# A nanobody against a phage tail assembly chaperone-like domain

The nanobody covered a patch of short strands and adjoining loops, partly hydrophobic and partly polar, on a phage tail assembly chaperone-like domain-containing protein from Vibrionaceae. All structures and outcomes described here were computed, and none was measured.

Target sequence: MYQYVICDDKNKIIGSLELNEKLDVDNYVDVTDRSDIENPSEYVGFFINRNTGELVAPEVIVPTKEETERAWRDSEIKVCAELKQEADHPYLAEINAYLQLLRDYPSQDDFPNGERPTRPVTPSGSAIIL

Starting nanobody: EVQLVESGGGVVQPGGSLRLSCVASRIDYRLGLIAWYRQTPGNQRDWLATISSDGQTGYADSVKGRFTVSRDNAKNTVYLQMNSLRPEDTALYYCRDLRTNYWGQGTLVTVSS

Predicted complex (target, then binder):
């Protein structure tokens, strides 16, 4: 049983294939005896140097603090939008006030290093958004 | 001389399905290890799927779960079932016998609303 990774024209692994026969085709790279590649399908997205066999992981883009805080804010807006689909929600005013805080969050002078808006509570202090 | 012949291309709406076929131009030629490729203008052919004579398959990650390659050895035919088609699947689709390096002329798939 032979194991291959299949590469695009930039040496990116785009798939894998097992065959009962040996194949010598340019974009099919034999990885059968590679101890560092036990499950070839796990390496889709990696790059492989066809001359040296070296695997290179794709560049990992670590989001900045600003990007992380915008993503959090956007997810909270989505949660609120789902709650507002219930036209008779008893705490719609509190949800709308929170939405405005979320919209304004990236405009705060200390963004992205300031405190996140706090989820609203009922007048008695119970959570509205779970 | 042998050429592979693709068929089944056409125009479909997004979300639609098509089934492509790959046969040989000569009845005495047995299809071997068949791969499907597609090509958009200005780009190289992109590998999509491969099927061996004994039915082992592999797929590009971009089409896995949407495309299925199959074969009917009694009919000497390989198929590519394409489901949940998207506008980015618009391309010229080729089959290739990896053993002999024979190619088809291609069949056009257009996905547009």
């Amino acid at each position: 049983m032979y194991q291959y990774v299949i590469c695009d024209d930039k040496n990116k692994i785009i798939g894998s294939l097992e065959l009962n026969e040996k194949l010598d085709v340019d974009n099919y790279v034999d990885v059968t005896d590679r101890s560092d590649i036990e499950n070839p399908s796990e390496y889709v997205g990696f790059f492989i140097n066809r001359n040296t066999g070296e695997l290179v992981a794709p560049e990992v883009i670590v989001p900045t603090k600003e990007e992380t805080e915008r993503a959090w804010r956007d997810s909270e807006i989505k949660v609120c939008a789902e709650l507002k689909q219930e036209a008779d929600h008893p705490y719609l005013a509190e949800i709308n006030a929170y939405l405005q805080l979320l919209r304004d969050y990236p405009s705060q002078d200390d963004f992205p290093n300031g405190e996140r808006p706090t989820r609203p509570v009922t007048p008695s202090g119970s959570a509205i958004i779970l | 001389e042998v050429q592979l012949v693709e068929s089944g291309g056409g125009v479909v709406q997004p979300g639609g399905s098509l089934r492509l076929s790959c046969v040989a131009s000569r009845i005495d030629y047995r299809l071997g290890l068949i791969a499907w490729y597609r090509q958009t203008p200005g780009n190289q052919r992109d590998w999509l799927a491969t099927i061996s004579s004994d039915g082992q398959t592999g797929y590009a990650d971009s089409v896995k779960g949407r495309f299925t390659v199959s074969r009917d050895n009694a009919k000497n035919t390989v198929y590519l079932q394409m489901n949940s088609l998207r506008p980015e699947d618009t391309a010229l689709y080729y089959c290739r016998d990896l053993r002999t390096n024979y190619w088809g002329q291609g069949t056009l798939v257009t996905v547009s609303s």

Residues are numbered sequentially along each chain, without an antibody numbering scheme. Every mutation was made in the binder, starting from the best design so far, and was judged against that design.

In the starting model, the binder's CDRs met the target's stretch from Leu17 to Tyr28. From the framework, Trp47 rested on target Ile6, Ile14 and Gly15, Gln44 lay against target Asp9, and Asp61 formed a backbone hydrogen bond with target Ile14.

## Tyrosine in place of Ser52, histidine in place of Gly58

Following these CDR2 mutations, predicted binding was far worse, and the model found no reliable pose. Ser52 had grazed target Leu19 and Glu21, and Gly58 target Ser16 and Leu17. The rings may have needed more room than these positions offered.

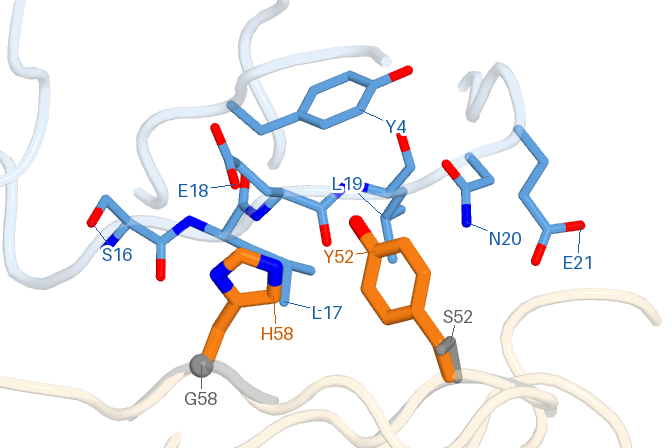
Tyr52 and His58 on the earlier pose near target Leu17 and Leu19, with old side chains gray, new ones orange and target residues blue. The close-ups each come from a single predicted structure, whose polar contacts are dashed; the text follows the consensus of the predictions, so the two can differ.

## Arginine in place of Ala35, valine in place of Thr57

What this pair did was sharply reduce predicted binding, leaving the placement uncertain. Ala35 had sat just within reach of target Tyr28, and Thr57 of target Leu17. A long, charged arginine plausibly fitted poorly beside the aromatic ring.

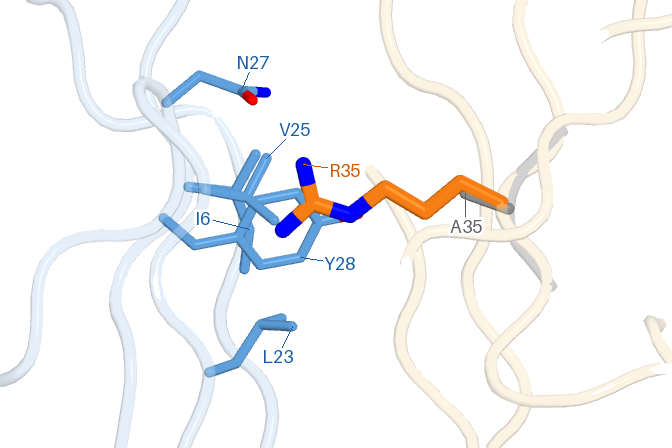
Arg35 on the earlier pose near target Val25 and Tyr28.

## Isoleucine in place of Thr50, tyrosine in place of Asp54

This mutant's predicted binding was greatly diminished, with no dependable complex. Thr50 had packed against target Leu17 while hydrogen bonding to target Tyr28, and Asp54 had bonded to target Asn20. Isoleucine lacks threonine's hydroxyl, which may have mattered.

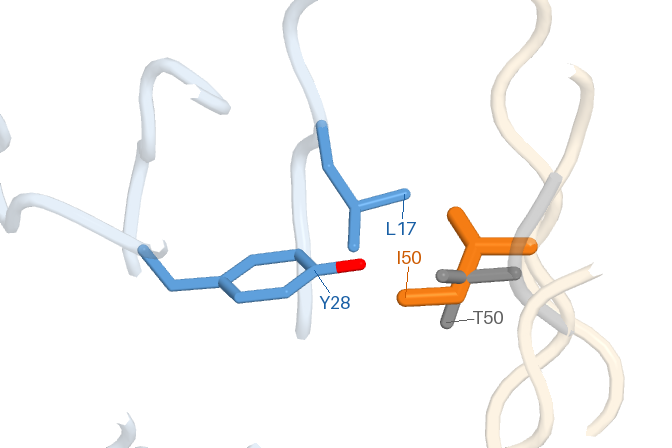
Ile50 with target Leu17 and Tyr28.

## Glutamate in place of Gln56, aspartate in place of Arg99

With these mutations, the target was expected to be bound far less well, and no clear pose emerged. Gln56 had hydrogen bonded to target Asn20, including its backbone, and Arg99 had formed a salt bridge with target Glu21. Aspartate probably turned that attraction into repulsion.

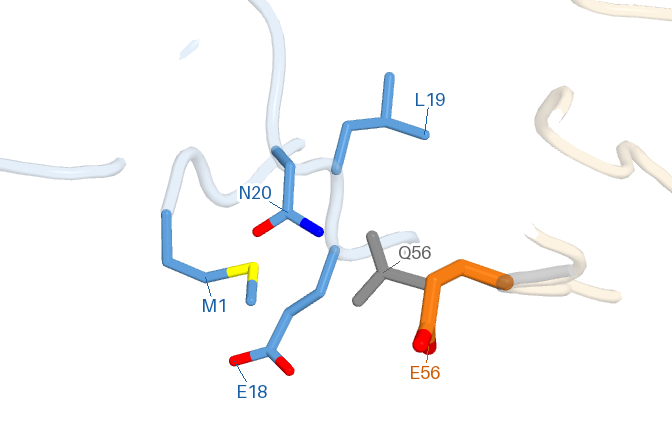
Glu56 on the earlier pose near target Glu18, Leu19 and Asn20.

## Serine in place of Gly58, valine in place of Tyr59

These mutations cut predicted binding steeply and left the pose unresolved. Both original residues had only skimmed the target strand around Ser16, so lost contacts explained little. The shape of CDR2 may have depended on them.

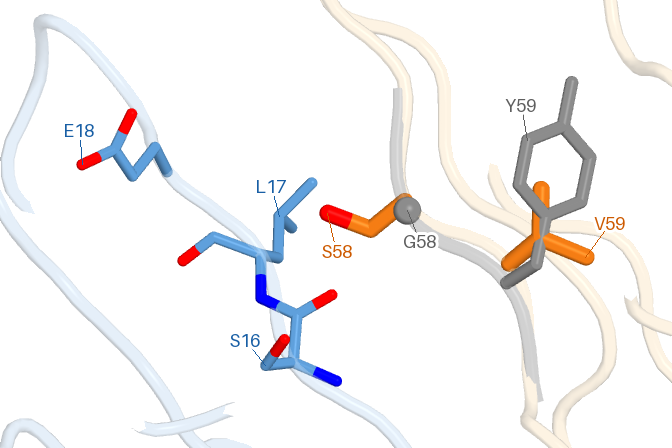
Ser58 and Val59 on the earlier pose beside target Ser16, Leu17 and Glu18.

## Glycine in place of Ser53, lysine in place of Arg99

In this mutant, predicted binding was enhanced, and it became the best design so far. Lys99 kept the salt bridge to target Glu21 but gave up arginine's packing there and its hydrogen bond to the backbone of target Lys22. Position 53 made no steady contact either way. The contacts did not explain the gain, though a positive charge evidently remained compatible with the site.

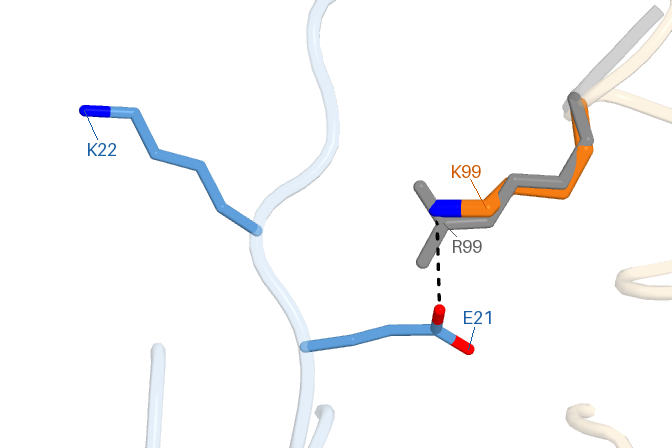
Lys99 with target Glu21 and Lys22.

## Tyrosine in place of Gly58, alanine in place of Leu98

Following these mutations, modelled binding fell far below the best design so far, without a trustworthy pose. Leu98 in CDR3 had packed against target Leu23 and Tyr28, which alanine was probably too short to do. Tyrosine may also have crowded the target strand near Leu17.

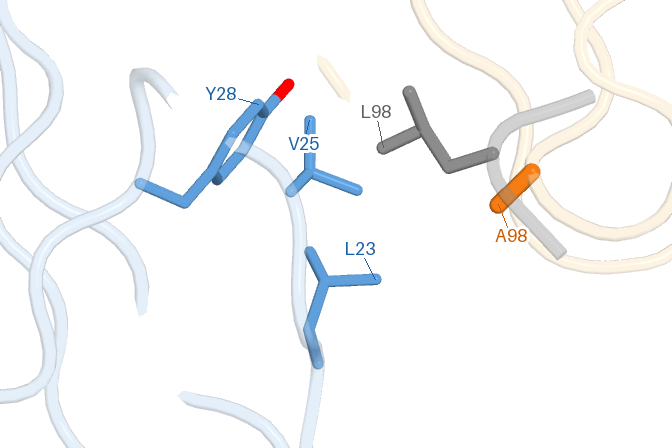
Ala98 on the earlier pose near target Leu23, Val25 and Tyr28.

## Isoleucine in place of Leu33, threonine in place of Asp54

What this pair did was leave predicted binding about as it was, and it was not carried forward. Ile33 in CDR1 retained contact with target Glu21 but lost target Leu19. Thr54 hydrogen bonded to target Asn20 as aspartate had, suggesting that this bond needed no charge, while the binder's Gln56 lost a bond to the same residue.

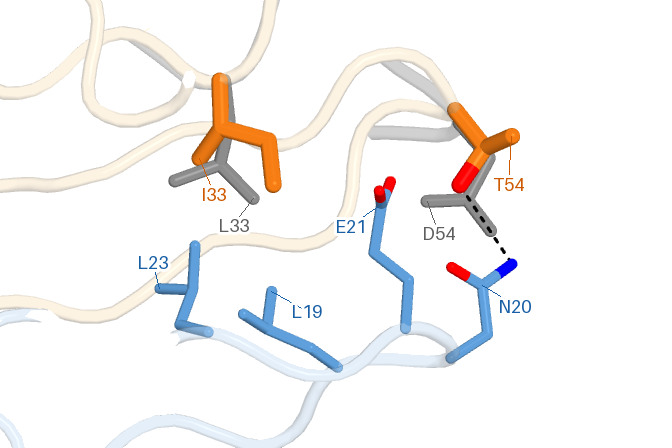
Ile33 and Thr54 with target Leu19, Asn20 and Glu21.

## Glutamate in place of Asp54, isoleucine in place of Thr57

This mutant showed improved predicted binding and became the best design so far. The longer Glu54 packed against target Asn20 instead of hydrogen bonding to it, and brought its negative charge close to target Glu21. Ile57, like threonine, only brushed target Leu17. Nothing in these contacts clearly accounted for the improvement.

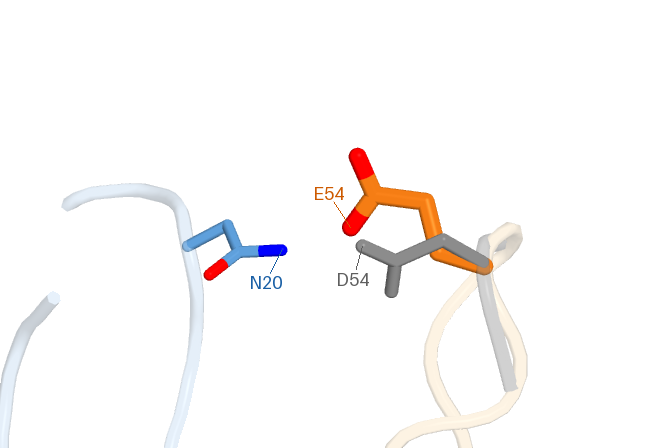
Glu54 with target Asn20.

## Threonine in place of Ser52, aspartate in place of Glu54, threonine in place of Lys99

After these mutations, the target was predicted to be bound far more weakly, in no settled orientation. Thr99 could not replace lysine's salt bridge to target Glu21, a likely cost. The design also undid the recent change at position 54 and added a branch near target Leu19, so the cause was not isolated.

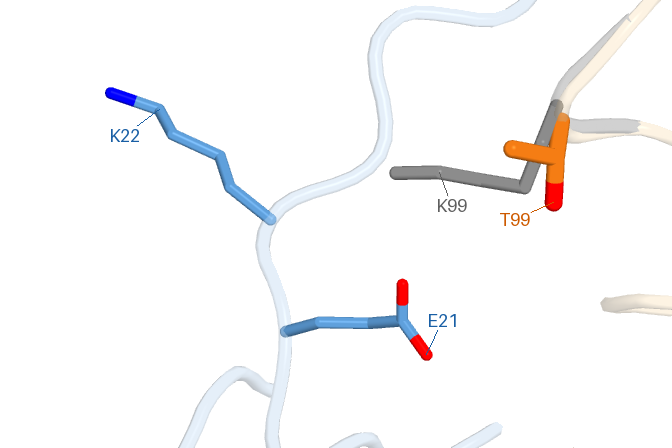
Thr99 on the earlier pose near target Glu21 and Lys22.

## Isoleucine in place of Leu33, asparagine in place of Arg96 and of Leu98

Together these mutations boosted predicted binding, and the result became the best design so far. Asn98 preserved leucine's packing against target Leu23, Val25 and Tyr28 and added a hydrogen bond to Tyr28. Ile33 traded target Leu19 for Glu21 while keeping Leu23, and Asn96 lost arginine's faint contact with target Val25.

In the binder's framework, Tyr37 gained a hydrogen bond to target Asn27, while Trp47 lost its bond to target Tyr28 and its packing on target Gly15. A leucine-sized amide may have suited a hydrophobic patch that also presented a tyrosine hydroxyl, but no single mutation could be credited.

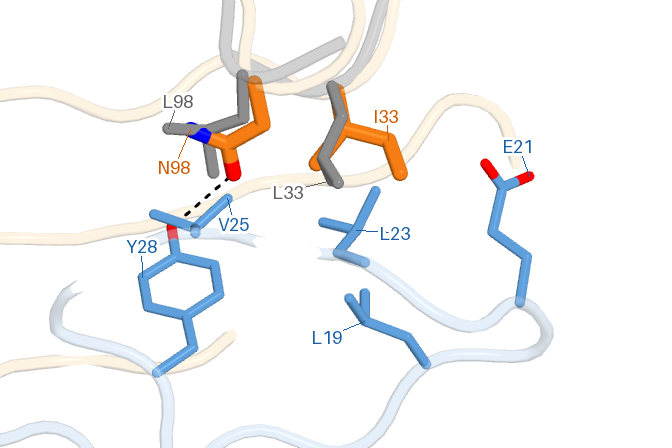
Asn98 and Ile33 with target Glu21, Leu23, Val25 and Tyr28.

## Tyrosine in place of Thr50, lysine in place of Tyr59

Predicted binding of this mutant was much diminished, and its pose was unreliable. Tyrosine offered a hydroxyl, but probably reached too far to reproduce threonine's fit against target Leu17 and Tyr28. Lys59 also removed a ring that had lain loosely along target Ile14 to Ser16.

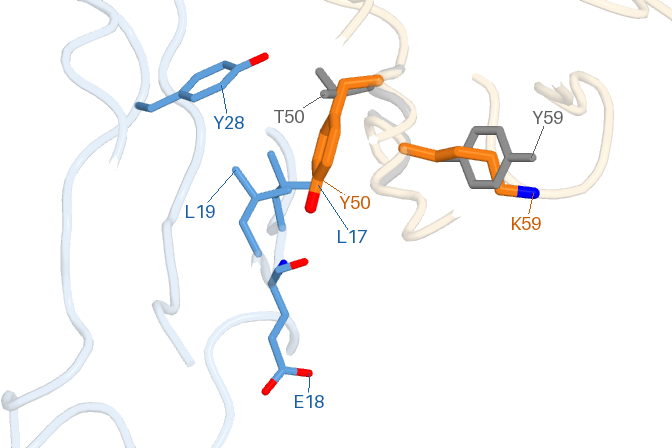
Tyr50 and Lys59 on the earlier pose near target Leu17 and Tyr28.

## Arginine in place of Glu54 and of Gln56

Following these mutations, expected binding was far poorer, and the model could not place the binder with confidence. Glu54 had by then only grazed target Asn20, but Gln56 had packed on target Leu19 and bonded to the backbone of target Glu18 and Asn20. Despite the acidic surroundings, arginine apparently could not stand in for that amide, though either mutation could have been responsible.

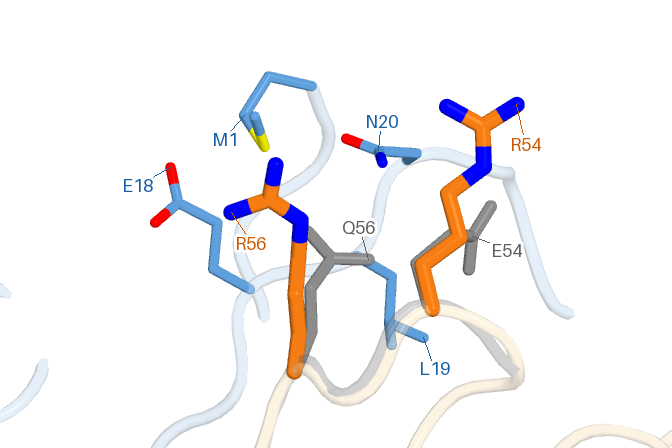
Arg54 and Arg56 on the earlier pose near target Glu18, Leu19 and Asn20.

## Glutamine in place of Glu54, histidine in place of Tyr59, methionine in place of Asn98

What this set did was greatly reduce predicted binding, although a pose remained. Met98 still packed against target Leu23, Val25 and Tyr28 but made no hydrogen bond. The binder's Trp47 regained its bond to target Tyr28, and its Tyr37 lost target Asn27. Gln54 and His59 made only glancing contacts. The reversal hinted that the polar arrangement around Asn98 mattered beyond packing alone.

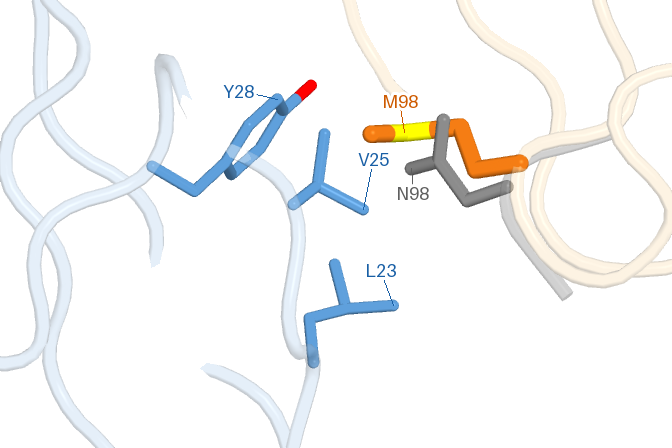
Met98 with target Leu23, Val25 and Tyr28.

## Alanine in place of Ser52, glutamate in place of Gln56

This mutant's predicted binding was plainly diminished. Ala52 grazed target Leu19 as serine had. Glu56 packed on target Glu18 and Leu19 and kept a bond to target Asn20, but lost the backbone hydrogen bonds. A carboxylate cannot donate to backbone carbonyls as an amide can, which may explain the decline.

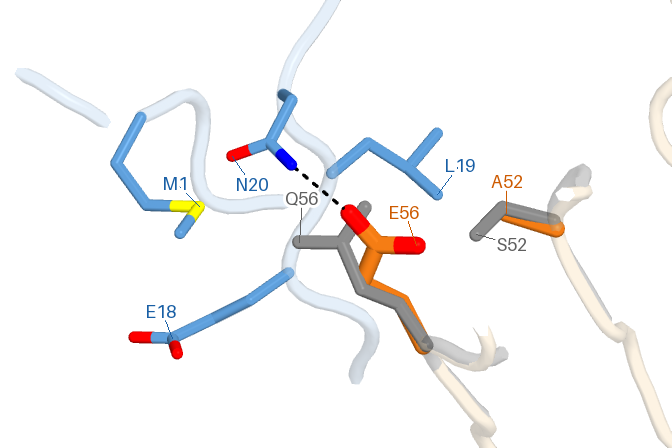
Glu56 and Ala52 with target Glu18, Leu19 and Asn20.

## Valine in place of Ala35, proline in place of Glu54, histidine in place of Gln56

With these mutations, predicted binding was far worse, and no credible pose was found. Histidine probably could not match glutamine's reach to the target backbone at Glu18 and Asn20. Proline may have distorted CDR2, and valine added bulk near target Tyr28.

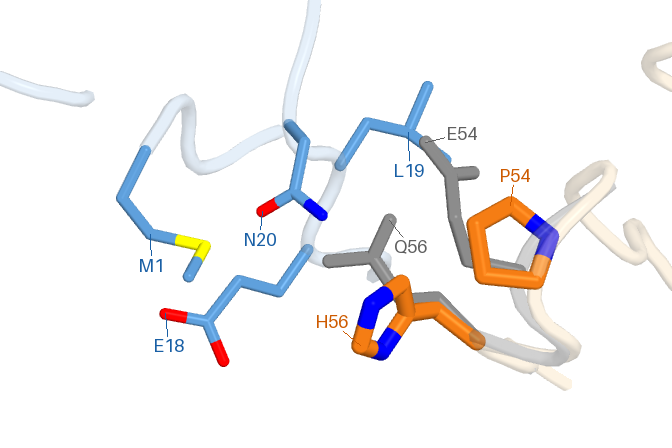
His56 and Pro54 on the earlier pose near target Glu18, Leu19 and Asn20.

## Methionine in place of Thr50, histidine in place of Glu54

This pair lowered predicted binding drastically and left the complex poorly defined. Methionine was larger than threonine and lacked its hydroxyl for target Tyr28, consistent with a need for a small polar residue there. His54 replaced only a marginal contact with target Asn20.

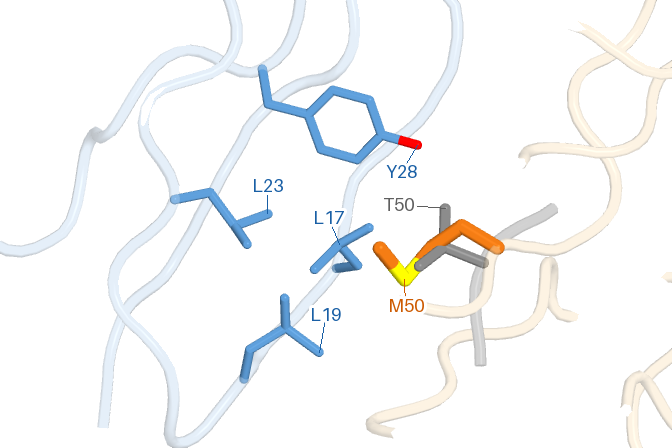
Met50 with target Leu17, Leu19, Leu23 and Tyr28.

## Tryptophan in place of Ile33, tyrosine in place of Gly58, tryptophan in place of Tyr59

In this mutant, predicted binding was severely diminished, with no convincing pose. Ile33 had fitted against target Glu21 and Leu23, while Gly58 and Tyr59 had skirted the target strand around Ser16. The larger aromatic side chains probably overfilled these spaces.

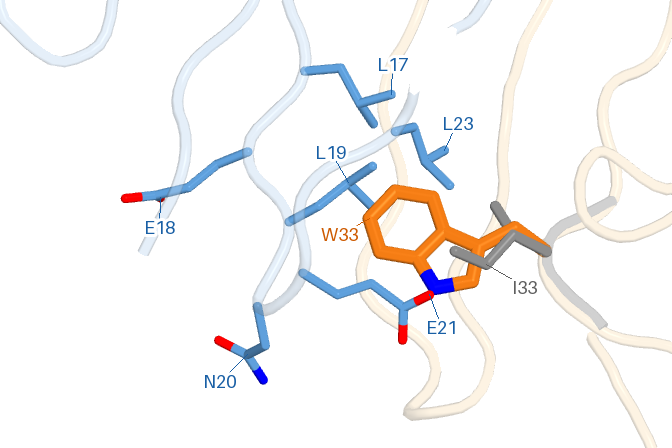
Trp33 on the earlier pose near target Leu19, Glu21 and Leu23.

## The best design and what the target favored

The best design overall carried Ile33, Gly53, Glu54, Ile57, Asn96, Asn98 and Lys99. It was predicted to bind far better than the starting nanobody, with a confidently modelled interface.

Final nanobody: EVQLVESGGGVVQPGGSLRLSCVASRIDYRLGIIAWYRQTPGNQRDWLATISGEGQIGYADSVKGRFTVSRDNAKNTVYLQMNSLRPEDTALYYCNDNKTNYWGQGTLVTVSS

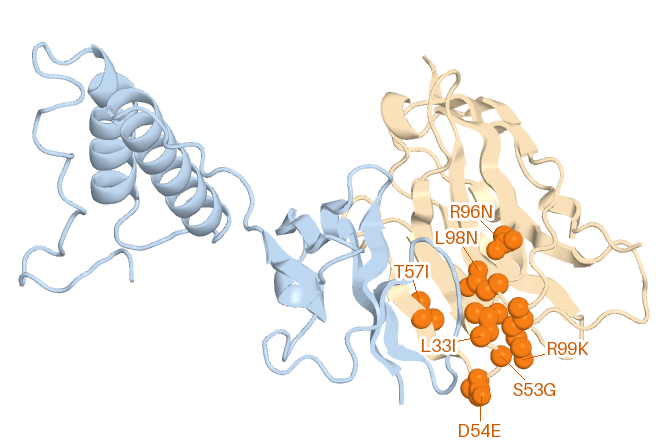
The whole final complex, with the target pale blue, the binder pale orange and side chains that differ from the start as orange spheres.

The predictions favored a small hydroxyl-bearing residue at binder position 50 for target Leu17 and Tyr28, and glutamine at 56 for the target backbone at Glu18 and Asn20. They also favored a medium-sized amide at 98 against target Leu23, Val25 and Tyr28, a positive charge at 99 facing target Glu21, and a branched aliphatic side chain at 33. The binder's Tyr37, Gln44, Trp47 and Asp61 completed the interface and were never varied.

Because mutations always came in groups, these preferences remained inferences. The predictions argued against losing the charge at 99, replacing Thr50 or Gln56, and adding aromatic bulk at 33 or 54. They also favored leaving Ala35, Ser52, Gly58 and Tyr59 alone: these residues made little contact with the target, yet every design that changed one of them fared worse.